Researcher: The target is a response regulator receiver protein from Hyphomicrobium: MADAALAEMRGASPNFRILLVEDEILIRLAMADDLRLAGFTVVEASNADEALNVLNTMPDIALIVTDIRMPGRMDGVGLANWVRSNAPLVKIAIASASIETGMDRAFDAVLSKPIMPSHLIASVRKLLPRAEQTDEETR

The starting binder is a nanobody: QLQLVESGGGLVQAGGSMRLSCAASGTITNDWMGWHRQAPGKQRELVAKIFKDYTGYDDSVKGRFTISRDNTKNTVYLQMNSLKVEDTAVYYCAANYYDGGPRAYWGQGTQVTVSS

Folding the sequences together gives this model.
């Protein structure tokens, strides 16, 4: 049972949210649905300006999943730089059609497009904070 | 204006333990709090973070470091066990403290030196 699904069964959402940034509406809706079905609380943004507005108003964002290339003043790299300076406790996963040298050092995770739902969920679960002392290996 | 004051750093031998404290000047119950470190010649990296009952750790410290908080004292702790020479760094307390927009607040840093 996924950790987020277990939290949902207890009648409580996680006290944190995932910010999903994707400009293509069908891709964004599909990814958001995959994450929500896995029990995560998701806030959607279609560009970096919307993502910044969310970050300026919601203190409980734990993780950003963003496309590397987005139209507008700021792309995913620019958003990541802003986050490092202004919200340094938020983790950043970037989605990219091509994996370039150094991405794994610049971001907390790199997701290769096309993103399979199982890979998205596994990557997100690895990056999210966990409730302390749950499912620890016994000695 | 949130103030963060670290204490507890110093010199320790490899294999030893040390506890860092970060006292916040305001209420931090609904804010991300955490620790970053910066080793010589490296970029500052997130070590551990806490929000309510949830914690996250960098893989390099998982199982050795424990973050905790005492909301009655507005204080966050980092218990560091089984210290290694590569843990030598300046450790910074950090907050994503909301007061009308996301705000990064940082302590001045405390040096942790692990000798062999």
């Amino acid at each position: 049972m996924a950790d987020a699904a277990l939290a949902e069964m207890r009648g409580a959402s996680p006290n944190f949210r995932i910010l999903l940034v994707e400009d293509e509406i069908l891709i964004r809706l599909a990814m958001a649905d995959d994450l929500r079905l896995a029990g995560f609380t998701v806030v959607e943004a279609s560009n970096a300006d919307e993502a910044l507005n969310v970050l300026n108003t919601m203190p409980d964002i734990a993780l950003i999943v963003t496309d590397i290339r987005m139209p507008g003043r700021m792309d995913g790299v620019g958003l990541a730089n802003w986050v490092r300076s202004n919200a340094p406790l938020v983790k950043i996963a970037i989605a990219s059609a091509s994996i370039e040298t150094g991405m794994d050092r610049a971001f907390d995770a790199v997701l290769s497009k096309p993103i399979m739902p199982s890979h998205l969920i596994a990557s997100v679960r690895k990056l999210l904070p966990r409730a302390e002392q749950t499912d620890e290996e016994t000695r | 204006q949130l103030q963060l004051v670290e204490s507890g750093g110093g010199l320790v031998q490899a294999g030893g333990s040390m506890r860092l404290s970060c006292a916040a000047s305001g209420t931090i119950t609904n804010d991300w709090m955490g620790w970053h470190r910066q080793a010589p010649g490296k970029q500052r990296e997130l070590v551990a973070k806490i929000f309510k009952d949830y914690t996250g750790y960098d893989d390099s410290v998982k199982g050795r470091f424990t973050i905790s908080r005492d909301n009655t004292k507005n204080t966050v702790y980092l218990q560091m066990n089984s210290l290694k020479v590569e843990d030598t760094a300046v450790y910074y307390c950090a907050a994503n403290y909301y007061d009308g927009g996301p705000r990064a607040y940082w302590g001045q840093g405390t040096q942790v030196t692990v000798s062999s």

How does it sit, numbering each chain sequentially rather than by an antibody scheme?

Modeller: Mostly against target loops. W32 in CDR1 and K49 in CDR2 hydrogen-bond to target backbone and lie against the target's L89. Other CDR2 residues reach the target's N15, F16 and D60, while CDR3 covers parts of target segments L55 to P59 and N86 to L89. These structures and every effect on binding are computed estimates, untested by experiment.

Researcher: Binder M33, in CDR1, only grazes target L89. After M33V, does the nanobody bind more or less avidly?

Modeller: More avidly, the prediction suggests, so this mutant becomes the running best. Valine also just grazes L89, leaving the gain unexplained by contacts.

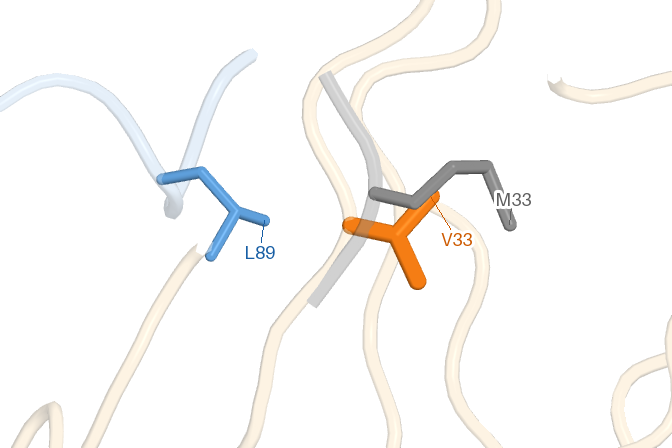
M33V beside target L89, with the old side chain gray, the new one orange and target residues blue. Each close-up shows one of several predicted models, with close polar atoms joined by dashes; some don't hold up in repeat predictions, and the text doesn't count them.

Researcher: Binder A95, in CDR3, also brushes target L89. With A95Y, is binding tightened or loosened?

Modeller: Greatly loosened, by the look of the model. No reliable pose emerges; perhaps there is no room for a tyrosine ring.

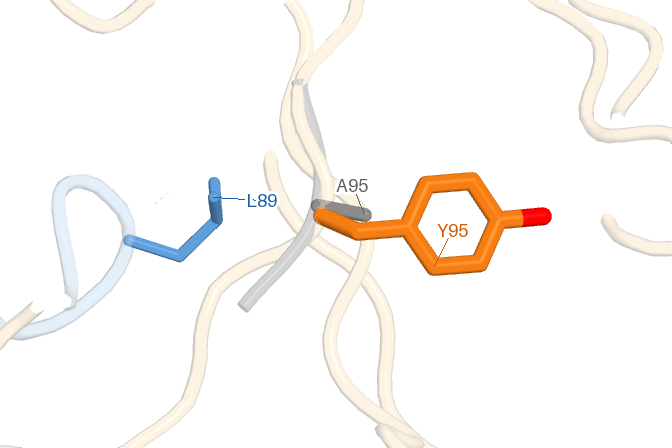
A95Y laid onto the earlier pose, beside target L89.

Researcher: In the running best, F51 of CDR2 rests against target N15, P59 and D60. Explain what F51M does to binding.

Modeller: It is predicted to impair binding. Methionine keeps only the D60 contact, although binder L46 gains one with target L89. A flat ring probably spans these loops better than a flexible chain.

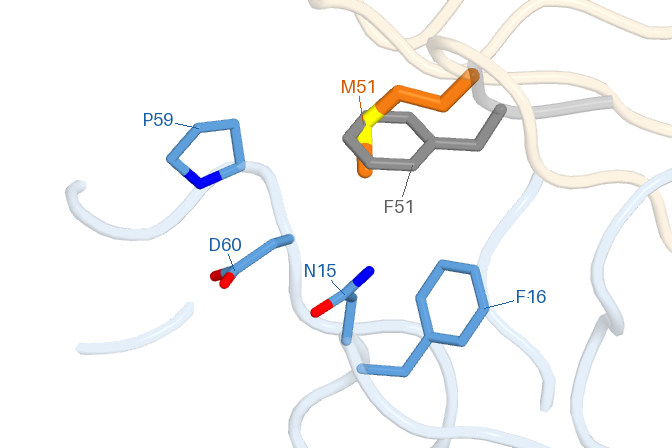
F51M with target N15, F16, P59 and D60.

Researcher: Binder K49 hydrogen-bonds to the backbone of target A62 and L89. Does K49L favour or disfavour binding?

Modeller: It strongly disfavours predicted binding, and the nanobody's placement becomes uncertain. Leucine's side chain cannot donate hydrogen bonds to backbone carbonyls, so the substitution likely removes an anchor.

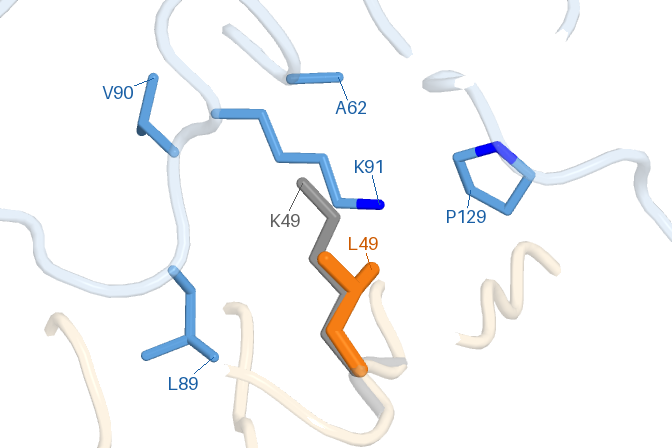
K49L laid onto the earlier pose, near target A62, L89 and P129.

Researcher: Binder Y98, in CDR3, hydrogen-bonds to the backbone of target L55 and M58 and leans on M58 and P59. Good or bad for binding: Y98A?

Modeller: Very bad, as modelled, with no dependable pose. Alanine has neither a ring to cover the proline nor a hydroxyl to reach the backbone, and either loss could matter.

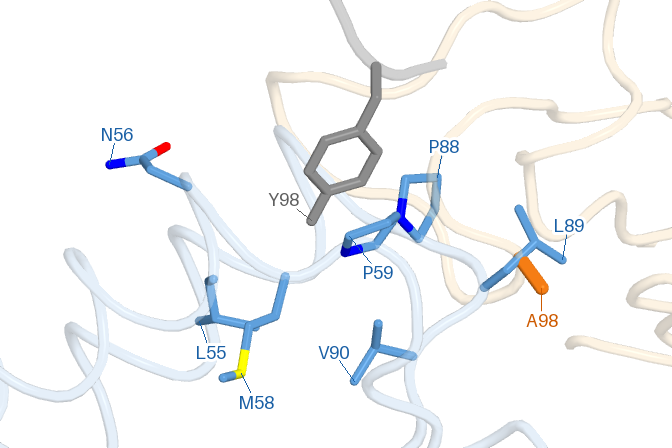
Y98A laid onto the earlier pose, near target L55, M58 and P59.

Researcher: Binder G100, in CDR3, has no lasting target contact. After G100T, is binding more or less avid?

Modeller: Much less avid in the prediction, which settles on no clear arrangement. Contacts don't explain this; the loop may need a backbone shape that glycine adopts more easily.

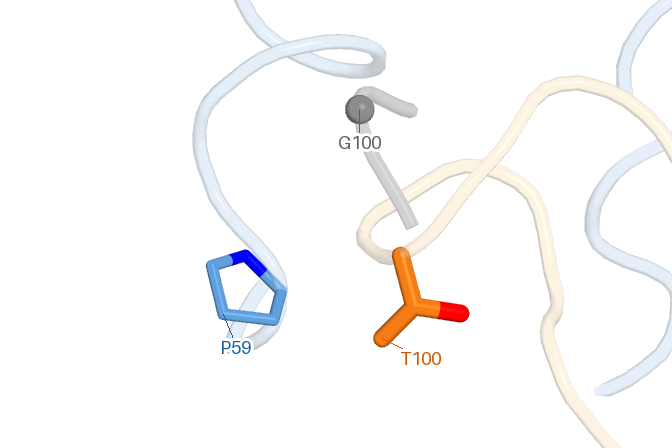
G100T laid onto the earlier pose, near target P59.

Researcher: Back to binder F51, against target N15, P59 and D60. Does F51K tighten or loosen binding?

Modeller: It is expected to loosen it sharply, and no trustworthy pose appears. Lysine might have paired with D60, but like methionine it lacks the ring this surface seems to prefer.

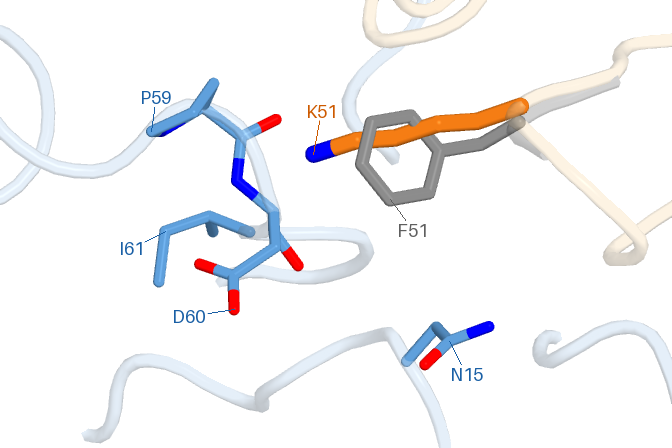
F51K laid onto the earlier pose, near target N15, P59 and D60.

Researcher: Explain what A95G does, given that binder alanine's marginal contact with target L89.

Modeller: It severely impairs computed binding, leaving the pose unresolved. With tyrosine also faring badly, I infer that alanine is small enough to fit yet steadies the base of CDR3 better than glycine.

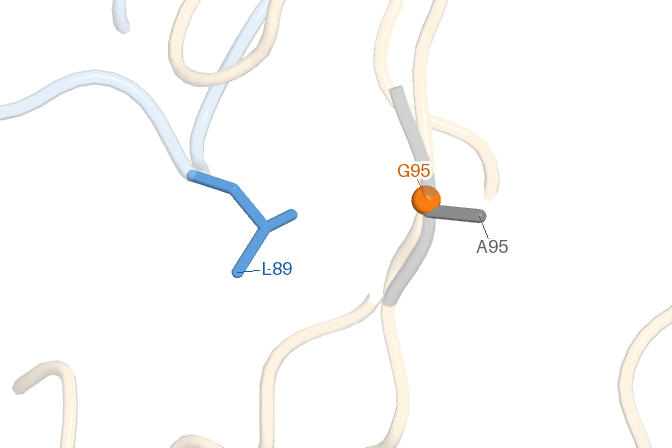
A95G laid onto the earlier pose, beside target L89.

Researcher: Its binder neighbour A94 also skims target L89. Comment on whether A94G favours or disfavours binding.

Modeller: It disfavours binding in the model. Glycine still skims L89, but binder H36 loses contact with target P88, and binder D59 loses a salt bridge to target K126. Removing the methyl may shift how the framework sits.

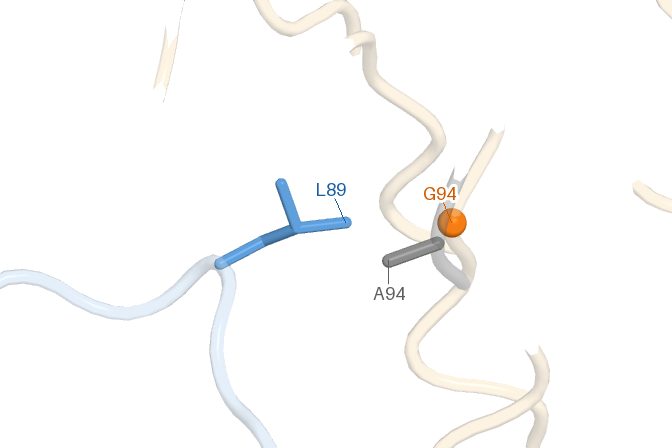
A94G beside target L89.

Researcher: Binder W32 nestles against target F16, I61, A62 and L89, hydrogen-bonding to the backbone of P59 and I61. Is W32F good or bad for binding?

Modeller: Very bad, by prediction, with no convincing complex. Phenylalanine is smaller and lacks the indole NH, so an aromatic ring alone apparently cannot replace tryptophan's combination of bulk and hydrogen bonding.

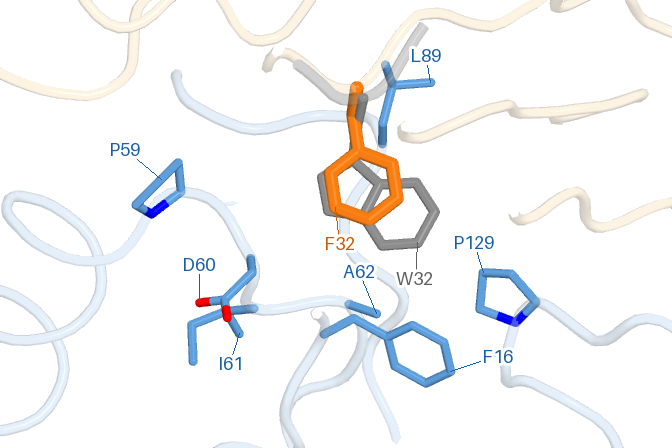
W32F among target F16, P59, I61, A62 and L89.

Researcher: Take binder A94 again, at the edge of target L89. After A94D, does the nanobody bind more or less avidly?

Modeller: Far less avidly, it seems from the model, which cannot place it reliably. Aspartate may put a charge into a confined spot. Together with the glycine result, this suggests a need for a small nonpolar side chain.

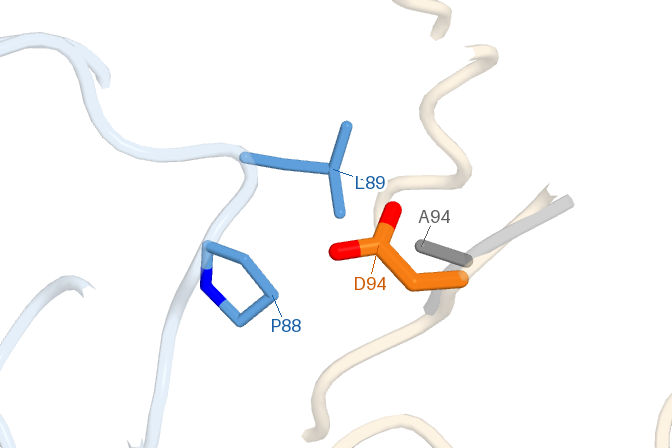
A94D laid onto the earlier pose, near target P88 and L89.

Researcher: Binder A104, in CDR3, touches target N86 and P88, with a backbone-to-backbone hydrogen bond to N86. With A104Q, is binding tightened or loosened?

Modeller: Greatly loosened, as computed, and the pose is uncertain. The backbones approach closely here, probably leaving too little space for glutamine.

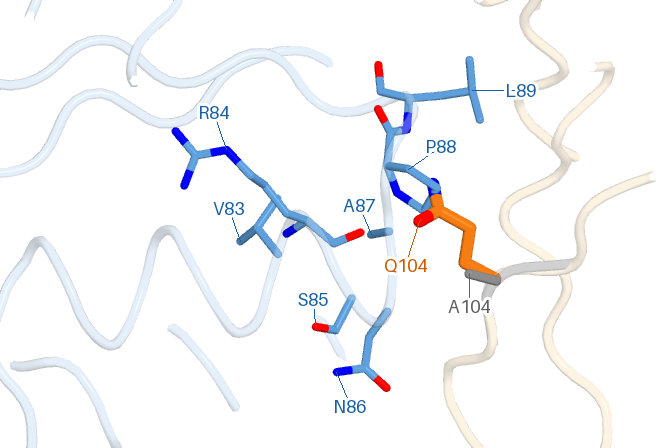
A104Q laid onto the earlier pose, near target S85, N86 and P88.

Researcher: Explain what A104L does at that same contact with target N86 and P88.

Modeller: It heavily impairs predicted binding, again without a credible pose. Nonpolar leucine suffers as polar glutamine does, which points to size as the likely problem.

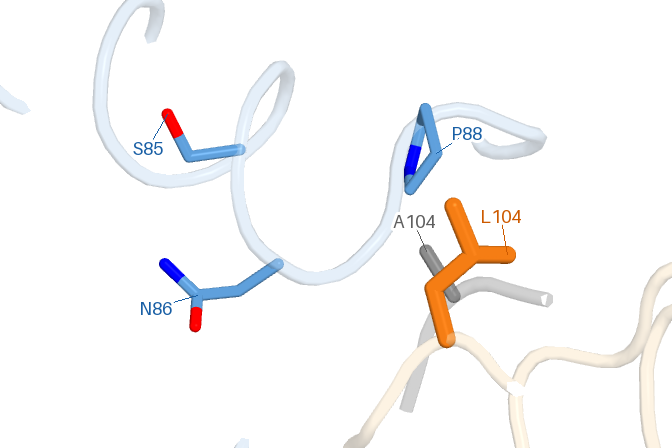
A104L with target S85, N86 and P88.

Researcher: Binder P102, in CDR3, lies against the target's helical residues L55, N56 and W82. Does P102V favour or disfavour binding?

Modeller: It favours modelled binding and joins M33V in the running best. Valine contacts target L55, N56 and P59 and forms a backbone-to-backbone hydrogen bond with N56. Proline has no backbone NH, so supplying one may be the benefit. Elsewhere, binder Y54 gains contact with target P129, while binder W32 and Y98 lose their hydrogen bonds to target P59 and L55, respectively.

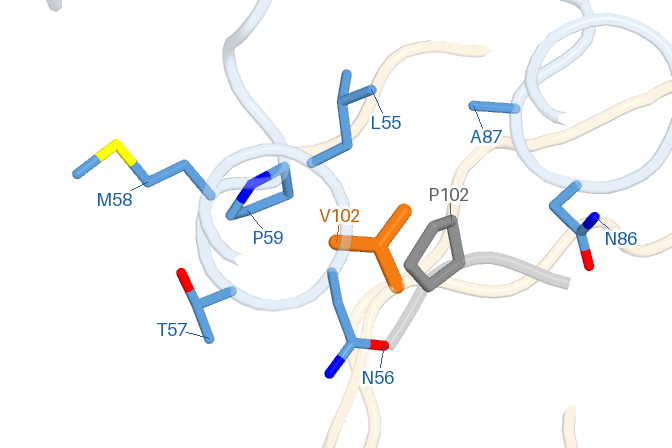
P102V with target L55, N56 and P59.

Researcher: In this running best, A104 still meets target N86 and P88. Good or bad for binding: A104D?

Modeller: Very bad, the prediction says, with no settled pose. Every larger residue tried here fares poorly, consistent with crowding, and a negative charge near backbone carbonyls may add to the cost.

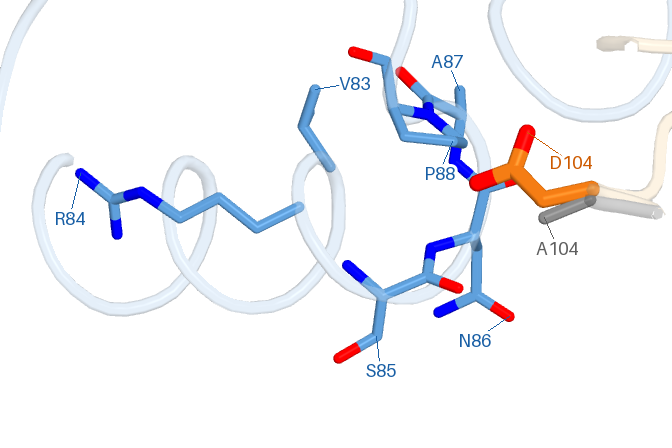
A104D laid onto the earlier pose, near target S85, N86 and P88.

Researcher: Binder Y54, in CDR2, touches target P14, F16, P129, R130 and A131. After Y54L, is binding more or less avid?

Modeller: More avid, as predicted, so the substitution is kept. Leucine retains just P14 and F16, a nonpolar patch that plausibly suits it. Binder F51 gains contact with target P59, and binder Y98 touches target N56 and recovers its bond to the L55 backbone, though binder V102 leaves L55. Binder D53 loses a backbone hydrogen bond with target E132 but also escapes its like charge. That relief, or the repacking, could contribute.

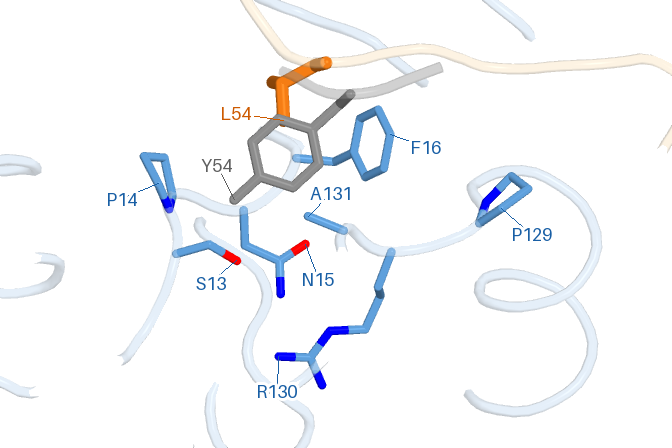
Y54L with target P14, F16, P129, R130 and A131.

Researcher: Which design is best overall?

Modeller: M33V/Y54L/P102V, which has a confidently modelled interface and is predicted to bind far better than the start: QLQLVESGGGLVQAGGSMRLSCAASGTITNDWVGWHRQAPGKQRELVAKIFKDLTGYDDSVKGRFTISRDNTKNTVYLQMNSLKVEDTAVYYCAANYYDGGVRAYWGQGTQVTVSS

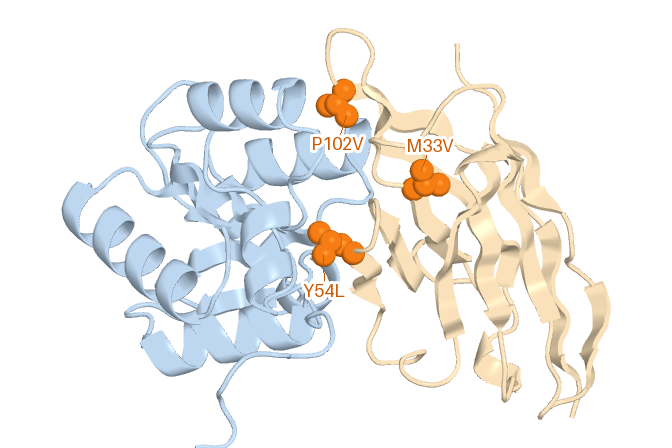
The final complex, with the target pale blue, the binder pale orange and the M33V/Y54L/P102V side chains as orange spheres.

Researcher: What does this target want from a binder?

Modeller: The predictions favour hydrogen bonds to its exposed backbone, surrounded by close packing. On the binder, that means tryptophan at 32, lysine at 49 and tyrosine at 98, with phenylalanine at 51 covering target P59 and D60. Binder H36, N96 and W106 also meet the target's P88 and L89 loop, though no mutant probes them.

They prefer valine at binder positions 33 and 102, the latter bonding through its backbone to target N56, and leucine at 54 against target P14 and F16. They also favour keeping the binder's A94, A95, G100 and A104, even where direct contact is minimal. The changes to avoid are extra bulk or charge at those small positions, glycine at 94 or 95, and stripping the anchors of their rings or hydrogen-bond donors.